Designing an antibody against a helix-hairpin-helix protein

The target is a helix-hairpin-helix domain-containing protein from Oceanospirillum sediminis, possibly a single domain of it: MWLILSCLLLSSGGALAETGPDQPKTEETQQSVATQTISINSATVNQLTLLKGIGIKKAERIVQYRTEHGPFKTLEAVTAVKGISLRIINQNREELTL

The starting antibody Fv is: VH: QVQLQESGPGLVKPSETLSLTCAVSGYSISSMYYLGWIRQPPGKGLEWIGSIFSSGSTYYNPSLKSRVTISVDTSKNQFSLKLSSVTAADTAVYYCAGGNEESLYKYNWGQGTLVTVSS VL: QSVLTQPPSVSAAPGQKVTISCSGSSSNIGIFDVSWYQQLPGTAPKRLIYDDEPADSGIPDRFSGSKSGTSATLGITGLQTGDEADYYCGTLDSSQNRVFGGGTKLEIK

In silico complex, binder last:
Amino acid sequence: MWLILSCLLLSSGGALAETGPDQPKTEETQQSVATQTISINSATVNQLTLLKGIGIKKAERIVQYRTEHGPFKTLEAVTAVKGISLRIINQNREELTL
Amino acid sequence: QVQLQESGPGLVKPSETLSLTCAVSGYSISSMYYLGWIRQPPGKGLEWIGSIFSSGSTYYNPSLKSRVTISVDTSKNQFSLKLSSVTAADTAVYYCAGGNEESLYKYNWGQGTLVTVSS
Amino acid sequence: QSVLTQPPSVSAAPGQKVTISCSGSSSNIGIFDVSWYQQLPGTAPKRLIYDDEPADSGIPDRFSGSKSGTSATLGITGLQTGDEADYYCGTLDSSQNRVFGGGTKLEIK
């Protein structure tokens, strides 16, 4: 199963936090969660660099790994990528999805 | 261990469709991360044909994209290659390859099958 | 013709050391790690090196990989007659297509 999209339903967010407000989708009543989750299986290099402990090179390796080996089946599987430790995954667990 | 084996006709006439099957044993194909086809013309180098992932997503070499279909039959634990409108330039050894969780950096390759395109 | 450029052949005596180069561009090797494949005569290729690490625990440590800028290098020390093979580099391009070098024949005399 590829392309697991995790959609957090967002209520009307405060504009302007961190520049570029998120627009709410229909149907949400969540607390003001201004950030979206980042899908490890579909995020771009630029999106991946928003994660703590992941710079350009690690992001490129994540993209290369999933392109060559297919989508990760668990977040823990991302530790197979060179330079990605379980600690890095755990630091970002609230922002990450498959 | 995962093992892959190609099968199909060794001789194909020009303008026809080359059709190969890769049988996978030792692992369920639905649990593999990567399945792909690579070819090697006699005496020449490797050329990636395309890949299919467990999600069903396919990626094809742009130079072949208009003629290539890769598909999976999970009930037979097999995946296949179809290459249409072949010419003598499509004569090659065709390899299937795939990876799973136990072989994260080691791809398992089939032994290859020669397909000759000849009138 | 190949996206990645390798010398057509190299040769060396048993026990010696050889390097095989792979030249690419900022749109492939400059972005992505390089793999090296060994193809013994009459057999399928096998992945030998992923970036600078062996692809499998059975790969002897006398095989090594490195890259700098847009070029990659496979190093083989302590050459044995069983190392006579074709060697290919491979990586992704910026469109995430798989690309290979043209191959290098290693001859052991």
């Amino acid at each position: 199963m590829w392309l697991i999209l995790s959609c957090l339903l967002l209520s009307s967010g405060g504009a302007l936090a961190e520049t570029g407000p998120d627009q709410p989708k229909t149907e949400e009543t969540q607390q003001s969660v201004a950030t979206q989750t980042i899908s490890i299986n579909s995020a771009t290099v630029n999106q991946l660099t928003l994660l703590k402990g992941i710079g350009i090179k690690k992001a490129e390796r994540i993209v290369q790994y999933r392109t060559e080996h297919g989508p990760f089946k668990t977040l823990e599987a991302v530790t197979a990528v060179k330079g990605i430790s379980l600690r890095i995954i755990n630091q970002n667990r609230e922002e990450l999805t498959l | 261990q995962v093992q892959l084996q190609e099968s199909g006709p060794g001789l194909v006439k020009p303008s026809e469709t080359l059709s190969l099957t890769c049988a996978v044993s030792g692992y369920s194909i639905s649990s593999m991360y990567y399945l792909g086809w690579i070819r090697q013309p006699p005496g020449k180098g490797l050329e990636w044909i395309g890949s299919i992932f467990s999600s069903g997503s396919t990626y094809y070499n742009p130079s072949l994209k208009s003629r290539v279909t890769i598909s999976v039959d999970t009930s037979k634990n097999q995946f296949s290659l179809k290459l249409s409108s072949v010419t003598a330039a499509d004569t090659a050894v065709y390899y299937c390859a795939g990876g799973n969780e136990e072989s994260l950096y080691k791809y398992n390759w089939g032994q290859g099958t020669l397909v000759t395109v000849s009138s | 013709q190949s996206v990645l450029t390798q010398p057509p052949s190299v040769s060396a005596a048993p026990g010696q050391k050889v390097t095989i180069s792979c030249s690419g561009s900022s749109s492939n090797i400059g972005i992505f790690d390089v793999s090296w494949y060994q193809q013994l005569p009459g057999t399928a290729p096998k992945r030998l090196i992923y970036d600078d690490e062996p692809a499998d625990s059975g790969i002897p440590d006398r095989f090594s990989g490195s890259k700098s800028g847009t070029s990659a290098t496979l190093g083989i020390t302590g050459l044995q007659t069983g190392d006579e093979a074709d060697y290919y580099c491979g990586t992704l391009d910026s469109s995430q297509n798989r690309v290979f070098g043209g191959g290098t024949k290693l001859e052991i005399k």

The target site comprises helical residues between K57 and H69, helical T79 and A80, and loop residues N41, G70 to K73, V81 and K82. Numbering is sequential along each chain, and residues not marked heavy-chain or light-chain belong to the target. All structures and binding effects here are computed estimates that only experiments could confirm. Each variant is made from, and compared with, the best design so far, called the working design.

1. What does heavy-chain S54K with light-chain D33P do? These CDR-H2 and CDR-L1 positions have no known contacts, since the starting antibody cannot be placed reliably on the target. The variant is predicted to bind worse. Its position is just as uncertain, so contacts offer no explanation.

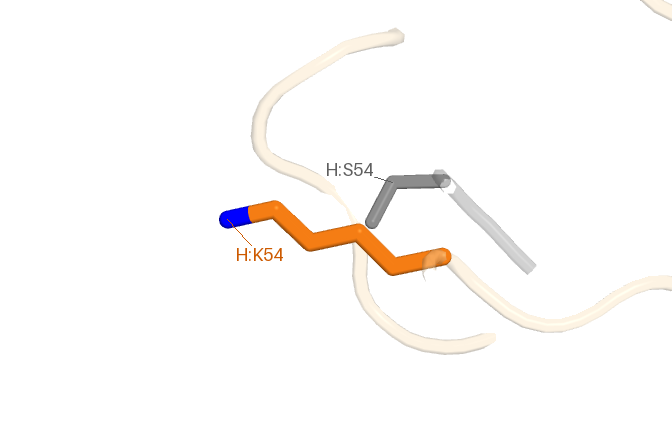
Heavy-chain S54K, with no target residue near enough to draw; close-ups show old side chains in gray, new ones in orange and target residues in blue. These views use one predicted model apiece and draw its polar contacts as dashes; only those that persist from model to model count as bonds in the text.

2. How does heavy-chain S55R/L104Y fare? The original residues, in CDR-H2 and CDR-H3, likewise have no known partners. The pair is predicted to diminish binding. With no dependable pose, the cause is unclear, and the starting antibody remains the working design.

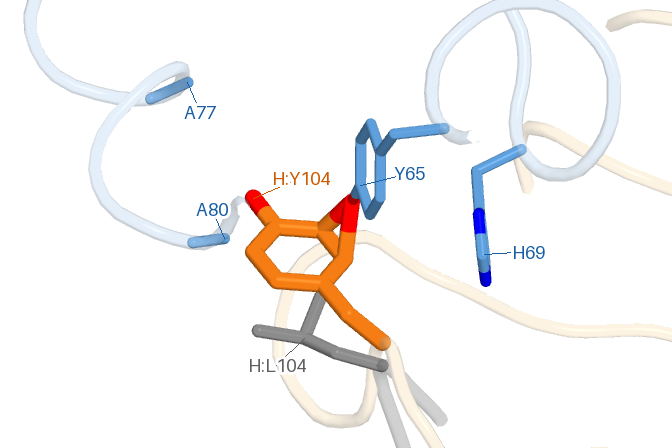
Heavy-chain L104Y with target Y65, H69, A77 and A80.

3. What about heavy-chain Y33K with light-chain F32W? Neither aromatic residue, in CDR-H1 and CDR-L1, has established contacts. This variant is predicted to bind far better and becomes the working design. A defined pose emerges: the lysine lies against H69 and hydrogen-bonds to the backbone of G70 and P71, while the tryptophan covers E60, V63 and Q64. A flexible donor plausibly suits the loop's carbonyls, and a broad ring the helix face, though their contributions cannot be separated.

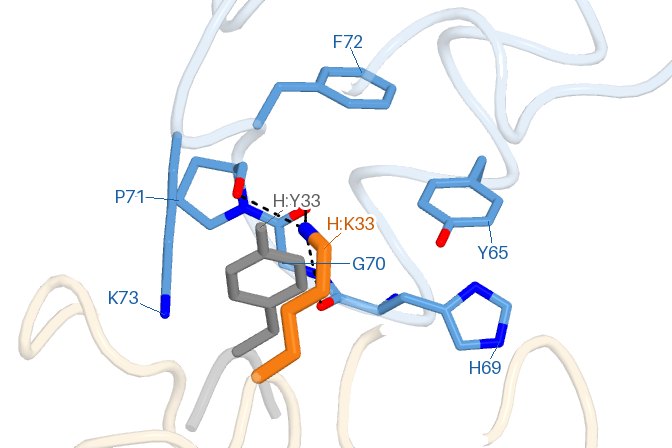
Heavy-chain Y33K with target Y65 and H69 to K73.

4. What follows from heavy-chain K33N with light-chain R98H? The lysine contacts H69 to P71, and the CDR-L3 arginine rests on E68 and hydrogen-bonds to its backbone. Predicted binding is much worse. No reliable pose remains, perhaps because the shorter side chains cannot reach those partners.

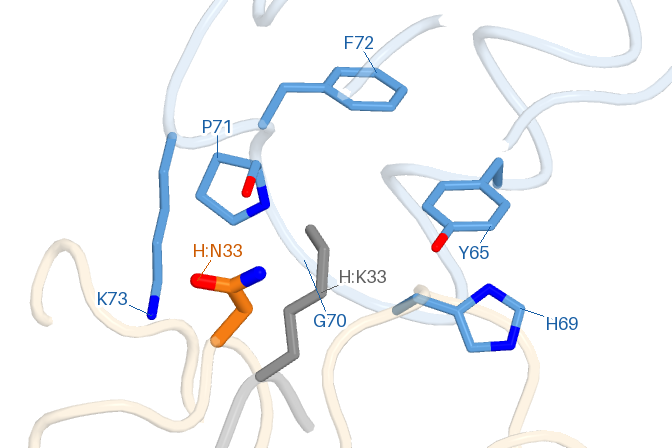
Heavy-chain K33N with target Y65 and H69 to K73.

5. How does the interface respond to heavy-chain F53L/E101D? The CDR-H2 phenylalanine spans E68 to P71, while the CDR-H3 glutamate only grazes K73 and A77. The mutations are predicted to diminish binding sharply, and the pose becomes uncertain. Leucine may cover the turn less well than a flat ring, although the shortened acid could also matter.

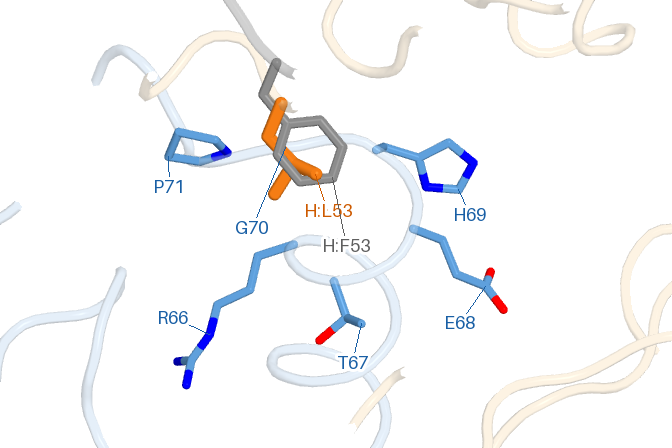
Heavy-chain F53L with target R66 to P71.

6. What happens with heavy-chain K33P and light-chain W32F? The lysine holds the H69 to P71 turn, and the tryptophan covers E60, V63 and Q64. The variant is predicted to bind worse. Proline, which cannot donate hydrogen bonds, touches only G70, and the smaller phenylalanine keeps only Q64. Heavy-chain F53 also trades H69 for T67. Reduced contact at both mutated positions probably explains the decline.

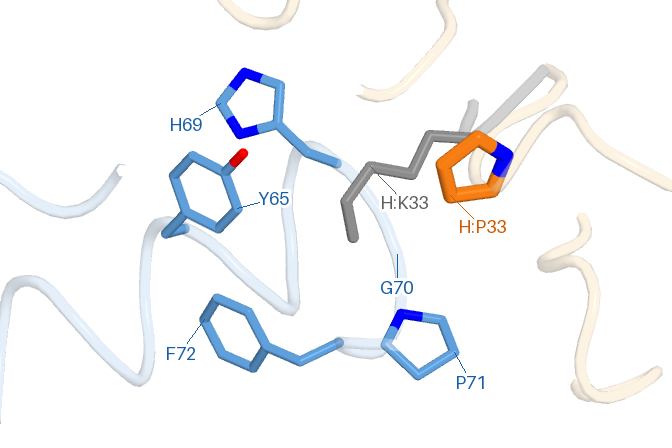
Heavy-chain K33P with target Y65 and H69 to F72.

7. What is the effect of heavy-chain K33V with light-chain Q96E? The lysine bonds to the loop backbone, and the CDR-L3 glutamine to T67. A large loss of binding is predicted. Valine merely brushes H69, G70 and K73, and glutamate scarcely reaches V63 and T67. Both replacements lack a side-chain donor, which a new backbone bond from heavy-chain L104 to H69 apparently cannot offset.

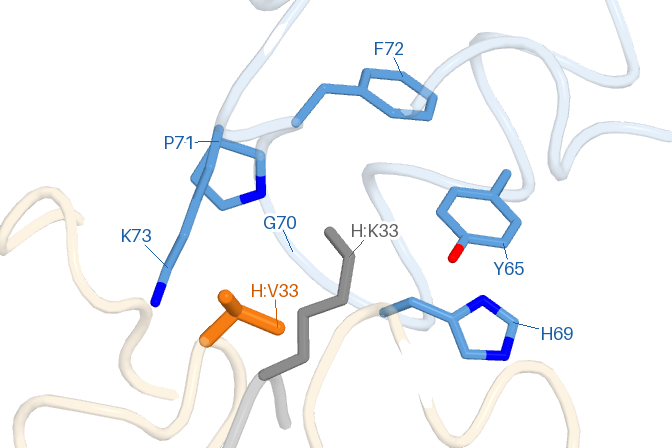
Heavy-chain K33V with target Y65 and H69 to K73.

8. Does heavy-chain S31T/Y105F alter binding? The CDR-H1 serine skims K73, and the CDR-H3 tyrosine sits against Y65 and H69. The variant is predicted to bind far worse and cannot be placed with confidence. The lost hydroxyl or added methyl may be responsible, but the earlier contacts do not explain so large an effect.

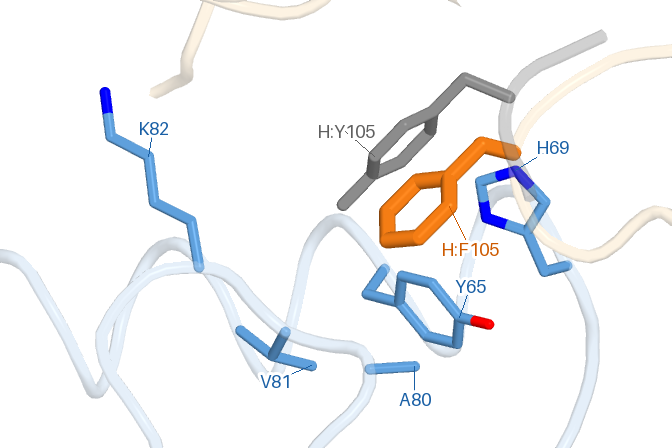
Heavy-chain Y105F with target Y65, H69 and A80 to K82.

9. Where does heavy-chain F53Y/E101Q lead? The phenylalanine covers E68 to P71, and the glutamate lies at the fringe of K73 and A77. Predicted binding is essentially unchanged, so the working design stays. Tyrosine contacts T67, G70 and P71 and bonds to the T67 backbone, while glutamine finds no stable partner. CDR-H3 gains contacts with Y65, E68 and K82, but heavy-chain K33 and light-chain R98 lose their hydrogen bonds to the target backbone. The gains and losses seem to cancel.

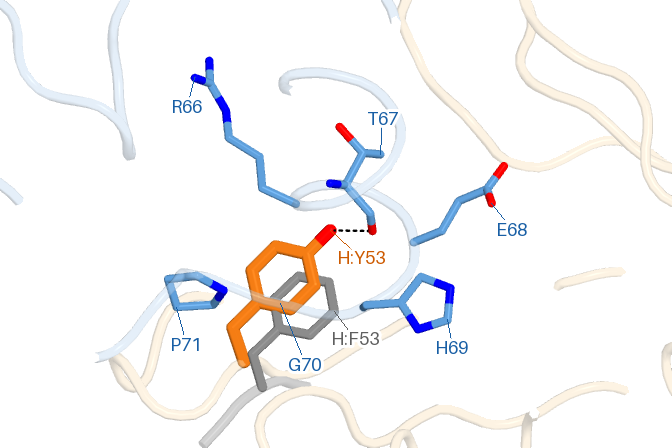
Heavy-chain F53Y with target R66 to P71.

10. What comes of heavy-chain Y34T/G99M? The CDR-H1 tyrosine leans on H69, and the CDR-H3 glycine makes no lasting contact. Together the mutations are predicted to boost binding, and both are carried forward. Threonine keeps the H69 contact and adds a hydrogen bond to its backbone, while methionine also settles against H69. Heavy-chain K33 leaves the turn to bond with Y65, and light-chain R47 gains a salt bridge to E68. The smaller threonine may make room for methionine, giving H69 a snugger fit.

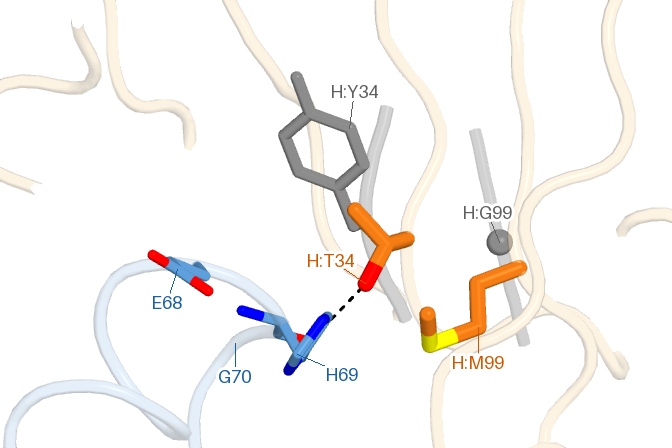
Heavy-chain Y34T/G99M with target E68, H69 and G70.

11. How does heavy-chain T34I with light-chain D33E compare? The threonine bonds to the H69 backbone, while the aspartate forms salt bridges with K57 and R61 and a backbone bond to Q64. Binding is predicted to be much worse. The antibody shifts, leaving isoleucine just grazing T67 and glutamate without a steady partner, and other contacts with H69 and A80 disappear. The missing hydroxyl, the longer acid or both may spoil the fit.

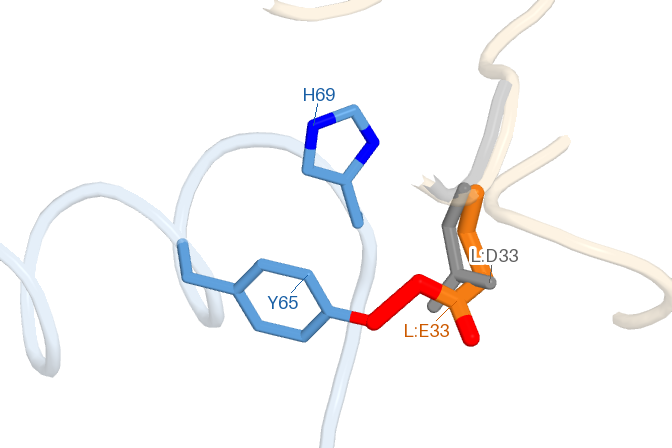
Light-chain D33E with target Y65 and H69.

12. What does heavy-chain K33S with light-chain D52K bring? The lysine now bonds to Y65, and the CDR-L2 aspartate pairs with K82. This combination is predicted to diminish binding greatly, and no trustworthy pose is found. Serine may be too short to reach Y65, and the charge reversal could turn attraction to K82 into repulsion.

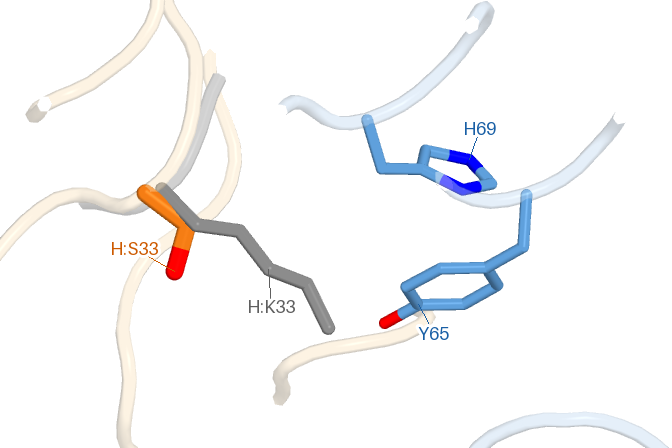
Heavy-chain K33S with target Y65 and H69.

13. What do heavy-chain K33P and light-chain W32F do in the current working design? Here the lysine bonds to Y65, and the tryptophan still covers E60, V63 and Q64. The variant is predicted to bind far worse. Proline hardly touches H69, phenylalanine retains only Q64, and the pose moves, costing heavy-chain contacts with H69, K73 and A80. The original pair may help hold the whole antibody in register.

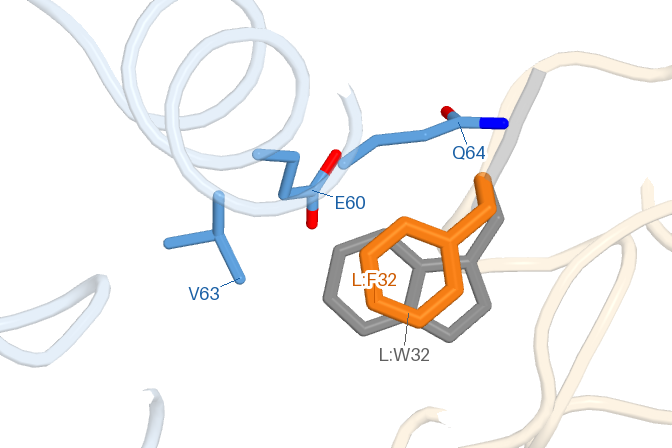
Light-chain W32F with target E60, V63 and Q64.

14. What results from heavy-chain T34I with light-chain Y50R? The threonine engages H69, while the framework tyrosine only brushes Q64 and E68. A steep drop in binding is predicted, with no well-defined pose. Both variants carrying heavy-chain T34I fare badly, suggesting that the hydroxyl matters, though each includes another mutation. Arginine also adds positive charge near a helix bearing K57 and R61.

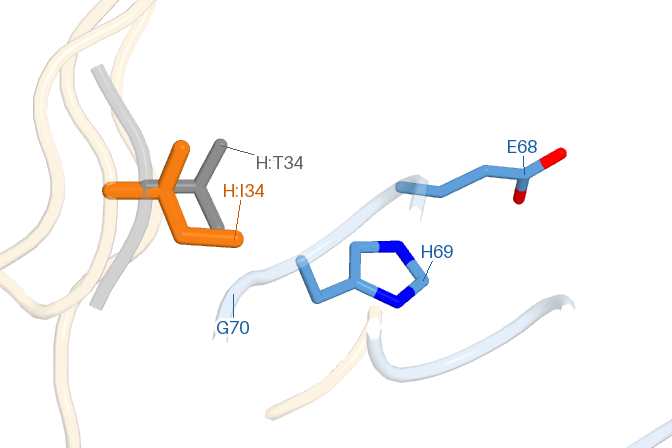
Heavy-chain T34I with target E68, H69 and G70.

15. How do heavy-chain Y107P and light-chain E53P behave? The CDR-H3 tyrosine bonds to the E68 backbone and rests on H69, and the CDR-L2 glutamate forms a salt bridge with K82. They are predicted to diminish binding severely. Neither proline holds onto the target, and the pose shifts, returning heavy-chain K33 to the turn and pulling heavy-chain T34 off H69. Proline removes both polar groups and may also distort the loops.

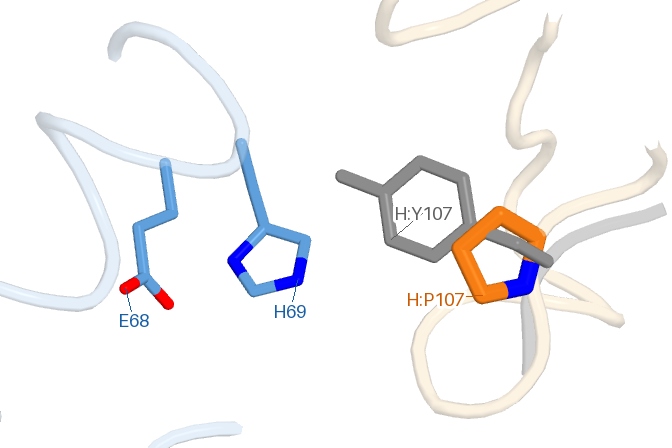
Heavy-chain Y107P with target E68 and H69.

16. What changes with heavy-chain S55W/Y59K? In CDR-H2, the serine touches P71 and the tyrosine touches T67. The variant is predicted to bind better and becomes the working design. Tryptophan reaches both P71 and K73, while lysine maintains the T67 contact. A broad ring against proline and the hydrocarbon stem of K73 could explain the gain, although neither mutation is tested alone.

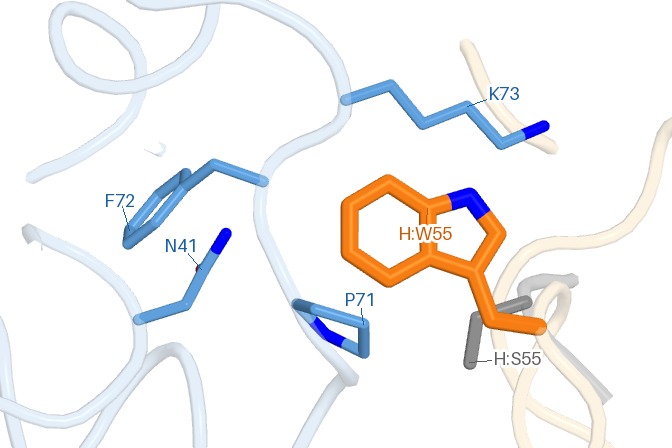
Heavy-chain S55W with target N41, P71, F72 and K73.

17. What does heavy-chain K59Y/L104H do? The lysine touches T67, and the CDR-H3 leucine sits against A80. The pair is predicted to boost binding and is kept. The restored tyrosine has no stable contact, whereas histidine retains A80 and bonds to Y65 through its own backbone. Heavy-chain Y105 gains contact with Y65 and a bond to the K82 backbone, and heavy-chain S54 meets K73. Better seating of CDR-H3 is a plausible reason, though the reversion may contribute.

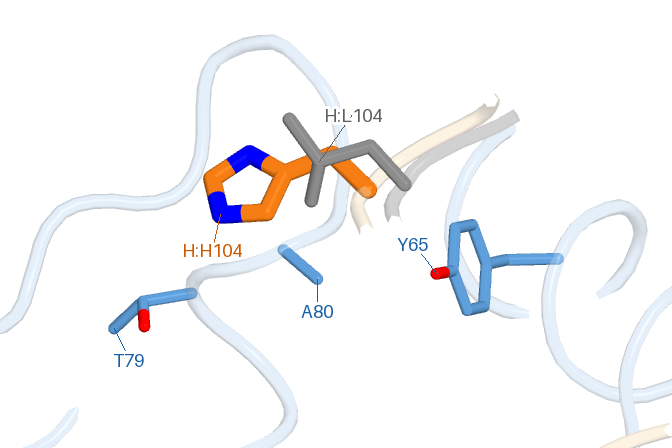
Heavy-chain L104H with target Y65, T79 and A80.

The best design overall carries heavy-chain Y33K/Y34T/S55W/G99M/L104H and light-chain F32W, and is predicted to bind far better than the starting antibody: VH: QVQLQESGPGLVKPSETLSLTCAVSGYSISSMKTLGWIRQPPGKGLEWIGSIFSWGSTYYNPSLKSRVTISVDTSKNQFSLKLSSVTAADTAVYYCAGMNEESHYKYNWGQGTLVTVSS VL: QSVLTQPPSVSAAPGQKVTISCSGSSSNIGIWDVSWYQQLPGTAPKRLIYDDEPADSGIPDRFSGSKSGTSATLGITGLQTGDEADYYCGTLDSSQNRVFGGGTKLEIK

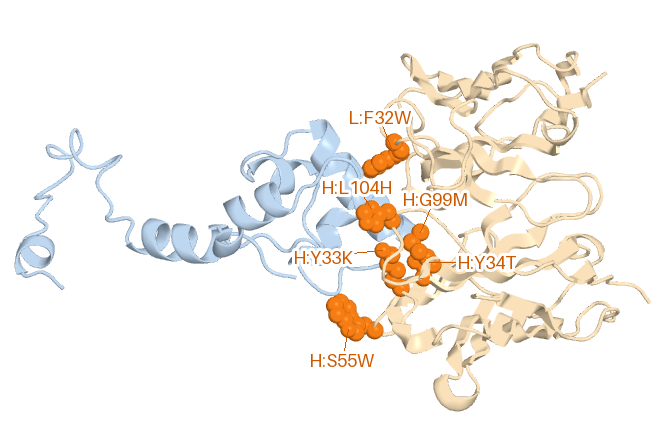
The final complex, with the target in pale blue, the antibody in pale orange and side chains that differ from the start as orange spheres.

What does this target want from a binder? The predictions favor surrounding H69 with a small hydroxyl-bearing residue at heavy-chain 34, methionine at heavy-chain 99 and aromatic rings at heavy-chain 53 and 107. Around Y65 they favor a long donor, heavy-chain K33, together with heavy-chain H104 and Y105. Broad tryptophans suit both flanks, with heavy-chain W55 over P71 and K73 and light-chain W32 over E60, V63 and Q64.

The modelled interface also matches charges. Light-chain D33 and the light-chain acids D51, D52 and E53 meet the basic patch of K57, R61 and K82, heavy-chain E101 pairs with K73, and light-chain R47 pairs with E68. Light-chain Q96 and R98 donate hydrogen bonds to T67 and the E68 backbone.

The predictions argue against shortening heavy-chain K33, shrinking the rings at heavy-chain 53 or light-chain 32, removing the hydroxyls at heavy-chain 34 or 105, lengthening light-chain D33, placing positive charge opposite K82, and putting proline at contact positions. Because the mutations come in pairs, each single-position preference remains an inference.